The target is the sporulation-specific cell division protein SsgB: MSVVEQYARAHIVTDEEDPGAVPVVLRYDPDRDPRSVRVGLPGPHEWTFSRALLERGLRAPVESGAVRVWPCGRVQAVVEFHSDNGVEVVQFESKTLVRFLRRTYTEEPVGA

The starting binder is a nanobody, numbered sequentially along its chain: EVQLVESGGGLVQPGGSLRLSCAASGFTIRNAFMIGWVRRAPGKGEELVARIIPKFGRTSYADSVKGRFTISADISKNTAYLQMNSLRVEDTAVYYCAKISRYPGSGLRNYEYWGQGTLVTVSS

Modelled complex:
């Protein structure tokens, strides 16, 4: 089983006008936790959350705990990350998230 | 200078309705990361009851007010609103409009650009 890493660009929503797309990293480590994915943002910020939540959120708004995922228009999706230290709102192209998810199913453990 | 001025509070009976307003200056609501309504009852901490992400028009609510409260924004008036329906005694609180910053540097409390608050009393 192999770690899936996918480098992408996303828009981090801020209260400053047009910050532009930034590099992000999507990670899946089936040996660590086959049910979760990680999103690495610029700096030391990394978020771990349910792969299933991400997948469902591409179709309709969903939330669980500190994470909310919802489709935005036809080709984008938004992930909200909430903590005591801040809120991140990250806008992705849906195709980027779909490709990542497909790759994670290729590396998913077979059987228990 | 960022300023938020709340209005529309008052005394109302259980089951009644109120609409709170939040006039913003020093920034545009269109460009804000997040606008929220926070309430504080005597002897209790703060509760974020509603918020909106203006870029997307995306709203969310605390479970305690879902289905009863509606947050909205009028970009042309640079004003946010909280429509409160089916009010209950437990909704009695001072309501603050807040500009919520994404990453305040030292925690979420820096989103606490708050107005003076407006008192809502629900009493039978």
């Amino acid at each position: 089983m192999s770690v899936v890493e996918q480098y992408a660009r996303a828009h981090i929503v801020t209260d400053e006008e047009d910050p532009g797309a930034v590099p992000v990293v999507l990670r899946y480590d089936p040996d660590r936790d086959p049910r979760s994915v990680r999103v690495g943002l610029p700096g030391p910020h990394e978020w771990t959350f349910s792969r299933a939540l991400l997948e469902r959120g591409l179709r309709a708004p969903v939330e669980s705990g500190a994470v909310r995922v919802w489709p935005c228009g036809r080709v984008q999706a938004v992930v909200e990350f909430h903590s005591d230290n801040g809120v991140e709102v990250v806008q992705f192209e849906s195709k980027t998230l779909v490709r990542f998810l497909r790759r994670t199913y290729t590396e998913e453990p077979v059987g228990a | 200078e960022v300023q938020l001025v709340e209005s529309g509070g008052g005394l109302v009976q259980p089951g009644g309705s109120l609409r709170l307003s939040c006039a913003a200056s020093g920034f545009t609501i269109r460009n804000a990361f997040m606008i929220g309504w926070v309430r504080r009852a005597p002897g209790k901490g703060e509760e974020l009851v509603a918020r909106i992400i203006p870029k997307f028009g995306r709203t969310s609510y605390a479970d305690s007010v879902k289905g009863r409260f509606t947050i909205s924004a009028d970009i042309s008036k640079n004003t946010a609103y909280l429509q409160m329906n089916s009010l209950r005694v437990e909704d009695t609180a001072v309501y603050y409009c807040a500009k919520i910053s994404r990453y305040p540097g030292s925690g979420l409390r820096n989103y606490e650009y708050w107005g003076q608050g407006t008192l809502v009393t629900v009493s039978s």

Every structure and binding outcome here comes from computational prediction, not from measurement.

Our first design puts tyrosine in place of the binder's Asn31 and asparagine in place of its Arg102. Asn31 grazes the target, while Arg102 contacts target Ile12, Thr14 and Val87 and forms a salt bridge with Glu88. In summary, the prediction is a setback. Tyr31 stays peripheral, and Asn102 hydrogen-bonds to the backbone of target Val13. Losing the salt bridge may be the cost, though the two substitutions cannot be separated.

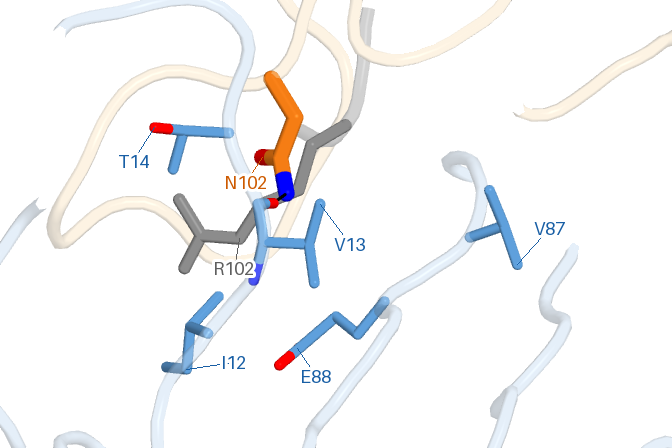
Asparagine (orange) in place of Arg102 (gray), with target residues including Val13 and Glu88 in blue. The close-ups each come from a single predicted structure, whose polar contacts are dashed; the discussion ignores those that don't recur across predictions.

Back on the starting sequence, we try methionine in place of Phe56, whose ring nestles among target Val13, Trp70, Cys72, Val78 and Gln91. The predicted effect on binding is strongly negative. Methionine loses Val13 and Trp70, suggesting that a slender chain cannot fill this largely hydrophobic pocket as a ring does.

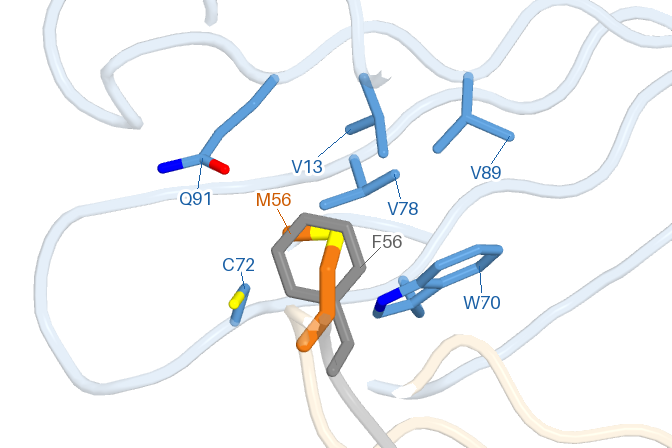
Methionine in place of Phe56, with target Val13, Trp70 and Val78.

Now take asparagine in place of that same Phe56, methionine in place of Arg58 and phenylalanine in place of Tyr103. Arg58 rests on target Pro61 and Trp70, and Tyr103 on target His45. All told, this variant is expected to bind far more weakly. It has no reliable placement, so there are no contacts to interpret.

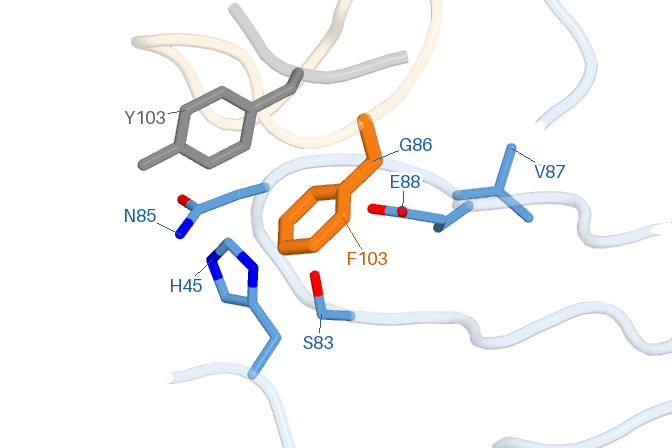
Phenylalanine in place of Tyr103, with target His45 and Glu88.

Next comes tryptophan in place of Ile53, which touches target Val89. Against the running best, it loses heavily on predicted affinity. The indole also reaches target Glu80 and Val87, but its bulk may crowd the site where binder Arg51 pairs with that glutamate.

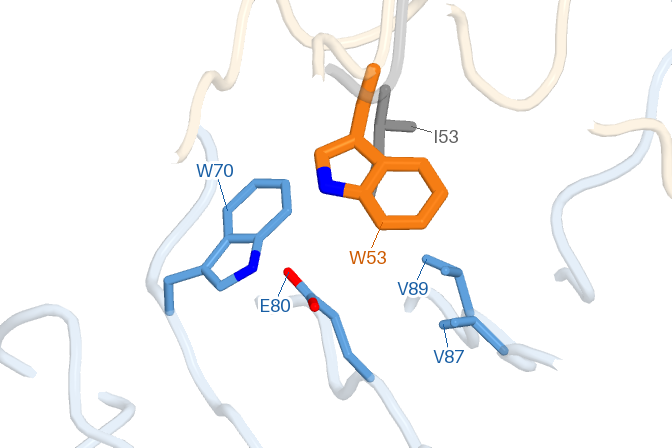
Tryptophan in place of Ile53, with target Glu80, Val87 and Val89.

Consider serine in place of Ala32 and arginine in place of Pro104. The old residues merely brush target Asp15 and Asn85, respectively. The modeled complex suggests tighter binding, and this becomes the running best. Ser32 remains marginal, whereas Arg104 lies along target Asp84 and Asn85 and hydrogen-bonds to both backbones. That hold on the loop is a plausible source of the gain.

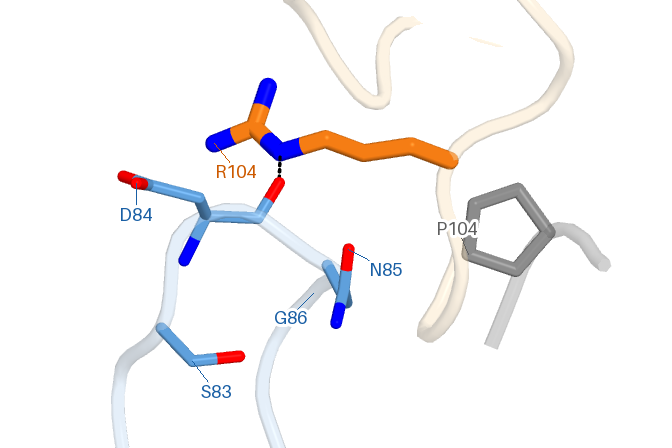
Arginine in place of Pro104, with target Asp84 and Asn85.

What about serine in place of Arg104, the residue holding that loop? The predicted interface is worse than that of the running best. Only the backbone bond to target Asn85 survives, which suggests that arginine's long side chain itself contributes.

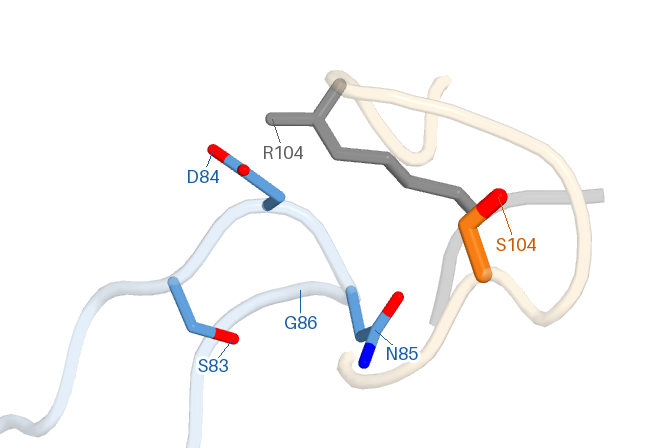
Serine in place of Arg104, with target Asp84 and Asn85.

We turn to phenylalanine in place of Arg58 and arginine in place of Tyr103. Arg58 covers target Pro61 and Trp70, and Tyr103 now hydrogen-bonds to target Glu88. The computed verdict is a large setback. Phe58 trades target Pro61 for Val78, and Arg103 meets target Glu16. The binder shifts and loses backbone bonds to target Asn85 and Val87, which may explain the drop.

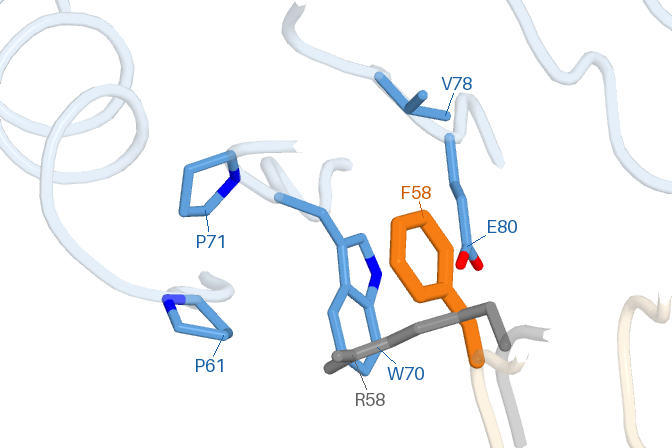
Phenylalanine in place of Arg58, with target Pro61, Trp70 and Val78.

Another design has asparagine in place of Phe33, valine in place of Phe56 and glutamate in place of Arg104. Phe33 lies against target Val13, Thr14, Val87 and Val89, while the others hold the pocket and the loop. The expected effect on binding is sharply negative. No dependable pose emerges, though removing two rings and bringing an acid near target Asp84 could both hurt.

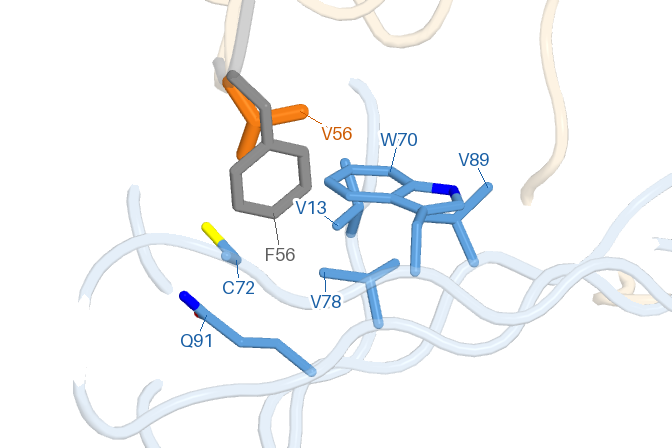
Valine in place of Phe56, laid onto the earlier pose, with target Trp70 and Val78.

Now we have tryptophan in place of the pocket residue Phe56, and phenylalanine in place of Asn110, which skims target Gly86 and Val87. Altogether, the variant is predicted to bind much more weakly. Its placement is again uncertain. Tryptophan may be too large for the pocket, but either substitution could be responsible.

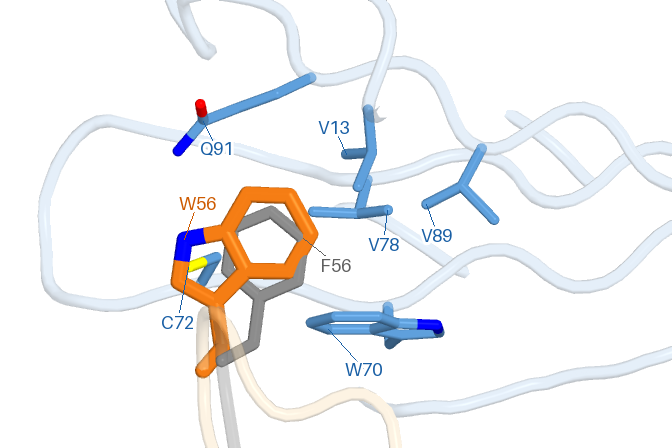
Tryptophan in place of Phe56, laid onto the earlier pose, with target Val13 and Trp70.

Take leucine in place of Arg58, the neighbor of target Pro61 and Trp70. It roughly ties on predicted affinity, and the running best keeps arginine. Leucine touches target Trp70 and Val78 as the binder shifts. Phe56 loses target Trp70, while Arg102 and Tyr103 pick up target Asp15, so gains may offset losses.

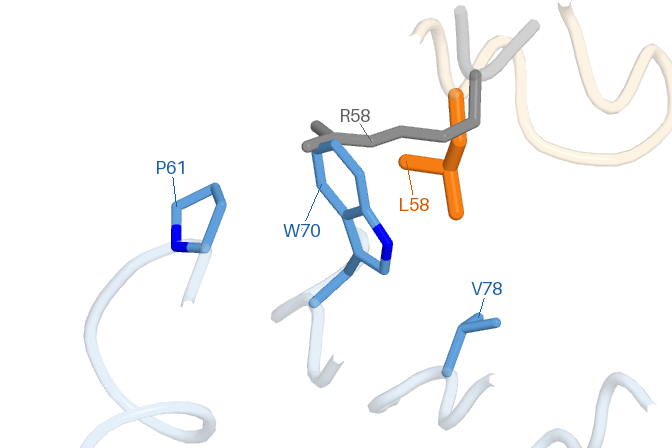
Leucine in place of Arg58, with target Pro61, Trp70 and Val78.

Next are lysine in place of Arg102 and asparagine in place of Arg104. The first arginine engages target Val13, Thr14, Val87 and Glu88, and the second Asp84 and Asn85. The model suggests much looser binding. Lys102 keeps only the salt bridge, and Asn104 makes no lasting contact. The lost hydrogen bonds and packing probably matter, even with that charge pair intact.

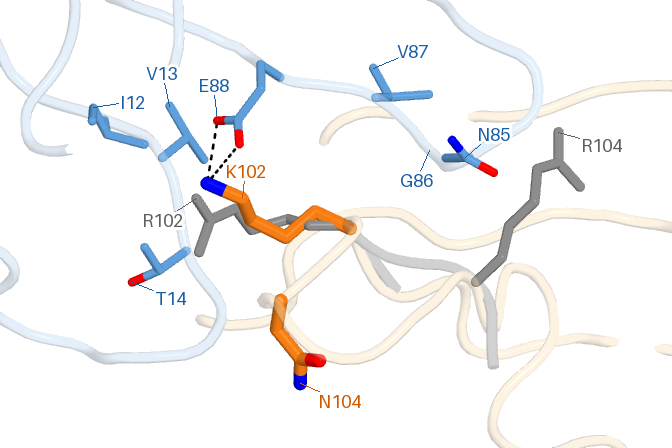
Lysine in place of Arg102 and asparagine in place of Arg104, with target Thr14, Asn85 and Glu88.

Then we try leucine in place of Arg104, beside target Asp84 and Asn85. The computed interface falls short of the running best. Like serine, leucine retains just the backbone bond to Asn85, so hydrophobic bulk seems no substitute for a long hydrogen-bond donor.

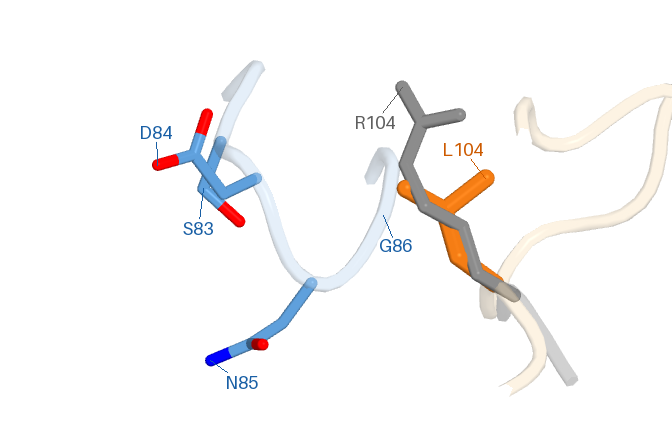
Leucine in place of Arg104, with target Asp84 and Asn85.

Here are three together: leucine in place of Ile53, arginine in place of Tyr103 and proline in place of Gly107. Ile53 touches target Val89, Tyr103 bonds to target Glu88, and Gly107 has no regular partner. In sum, an improvement is predicted, and all three join the running best. Leu53 keeps its contact, Arg103 grazes target Thr14, and Pro107 stays unengaged.

The binder shifts, giving up two backbone bonds, while its Met34 gains target Val87 and its Lys55 bonds to the backbone of target Thr14 and Glu16. Proline may stiffen the CDR3 loop in a useful shape, but no single substitution can take the credit.

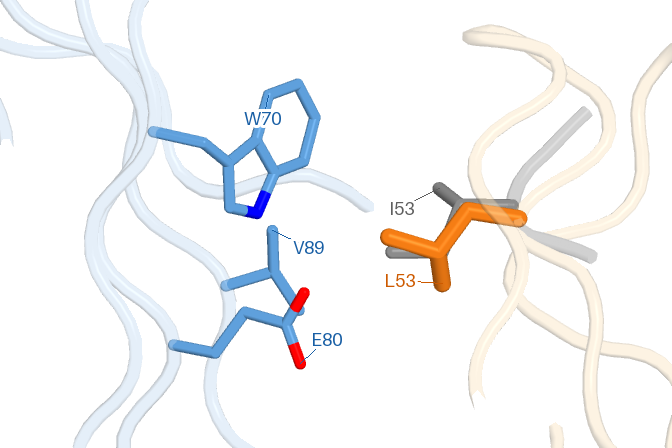
Leucine in place of Ile53, with target Trp70, Glu80 and Val89.

From there we try phenylalanine in place of Ser32, leucine in place of Phe56 and lysine in place of Arg109. These residues respectively brush target Asp15, fill the pocket and pair backbones with target Asn85. The modeled effect on binding is strongly negative. Positions 32 and 109 behave as before, but Leu56 reaches only target Trp70, and binder Ser60 loses its bond to target Arg68. An underfilled pocket is a likely contributor.

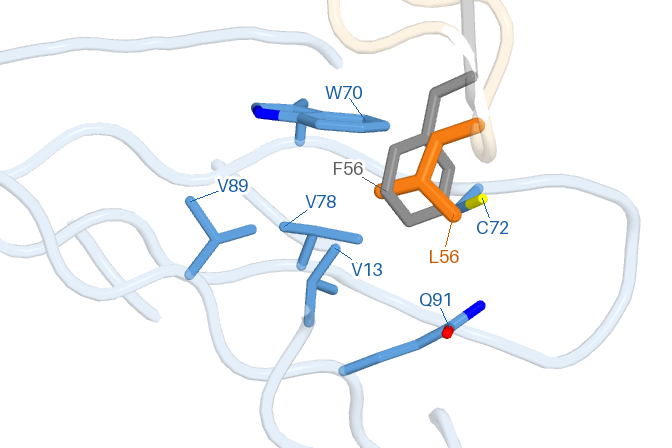
Leucine in place of Phe56, with target Val13, Trp70 and Val78.

Consider leucine in place of Phe33 and tyrosine in place of Leu108. Phe33 covers its valine-rich patch, and Leu108 lies against target Asn85, Gly86 and Glu88. All told, predicted binding is weaker. Tyr108 reaches target Pro42 and His45, but Leu33 loses target Thr14 and Val87. The new contacts may not repay the poorer coverage of that patch.

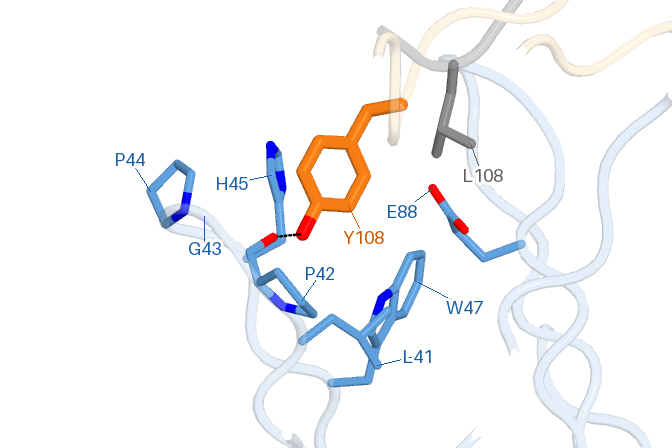
Tyrosine in place of Leu108, with target Pro42, His45 and Glu88.

Now come glycine in place of Lys55, which bonds to the target backbone at Thr14 and Glu16, and glutamine in place of Arg102, the partner of target Glu88. Against the running best, this design loses badly on computed affinity. Glycine makes no stable contact, and glutamine keeps target Thr14 and Asp15 but lacks the salt bridge. Removing two positive charges probably suits this acidic surface poorly.

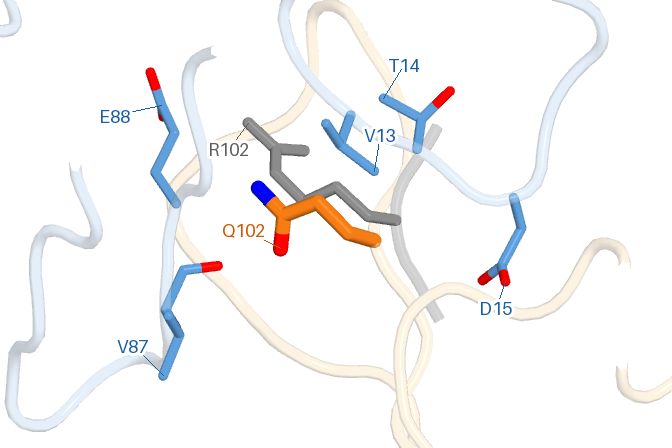
Glutamine in place of Arg102, with target Thr14, Asp15 and Glu88.

Next is phenylalanine in place of Tyr111, which has no persistent contact with the target. The modeled complex points to tighter binding, making this the running best. Phe111 is equally unengaged, although binder Arg104 gains a backbone hydrogen bond to target Glu16. The contacts offer no direct explanation, and any effect through loop shape is conjecture.

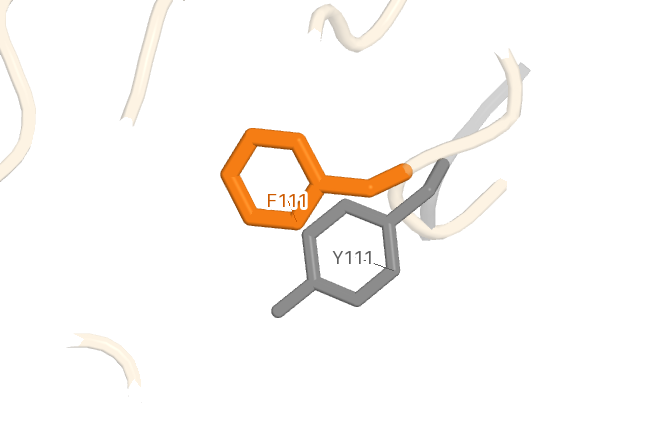
Phenylalanine in place of Tyr111, with no target residue near enough to draw.

We then try methionine in place of Arg58, still resting on target Pro61 and Trp70. The predicted interface is far worse than that of the running best. Methionine contacts target Trp70, Val78 and Glu80, and binder Phe56 loses its contact with that tryptophan. Leucine caused the same loss in an earlier background and tied, so this alone cannot explain the result. Perhaps methionine lacks the compensating contacts elsewhere.

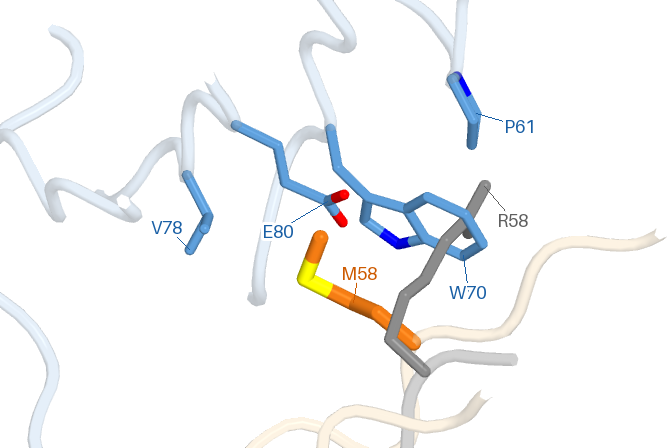
Methionine in place of Arg58, with target Pro61, Trp70, Val78 and Glu80.

The best design overall therefore carries Ser32, Leu53, Arg103, Arg104, Pro107 and Phe111. It has a confidently modeled interface and is predicted to bind far better than the start.

Its sequence is: EVQLVESGGGLVQPGGSLRLSCAASGFTIRNSFMIGWVRRAPGKGEELVARILPKFGRTSYADSVKGRFTISADISKNTAYLQMNSLRVEDTAVYYCAKISRRRGSPLRNFEYWGQGTLVTVSS

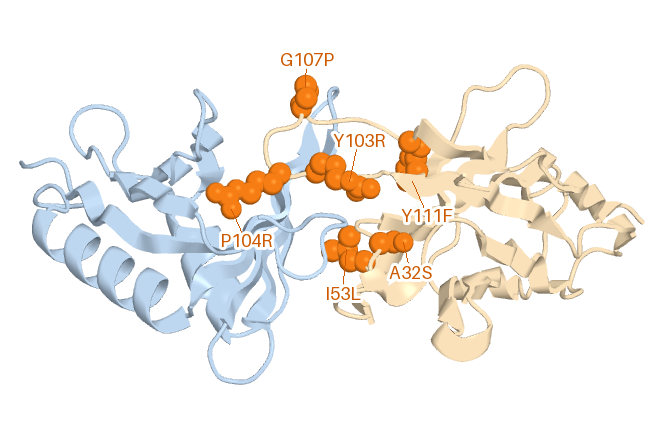
The whole final complex, with the target pale blue, the binder pale orange and side chains that differ from the start as orange spheres.

So what does SsgB want from a binder? The predictions favor phenylalanine at binder position 56, in the pocket lined by target Val13, Trp70 and Val78, and probably another at 33, over the neighboring valines. They favor a modest aliphatic residue at 53 and arginine at 58, where leucine is tolerated in the one setting tried.

Around that core, they favor long, positive hydrogen-bond donors: Lys55 and Arg104 reaching the target backbone, and Arg102 pairing with target Glu88. The evidence is cleanest for Arg104, although in the best design it has moved to target Glu16, Pro19 and Val22. Salt bridges from binder Arg51 and Lys99 to target Glu80 and Asp15 also span the interface, but go untested. Even a residue out of contact, like Phe111, can help.

The predictions argue against replacing the ring at 56, tryptophan at 53, methionine at 58, and trading those long basic side chains for shorter or neutral ones.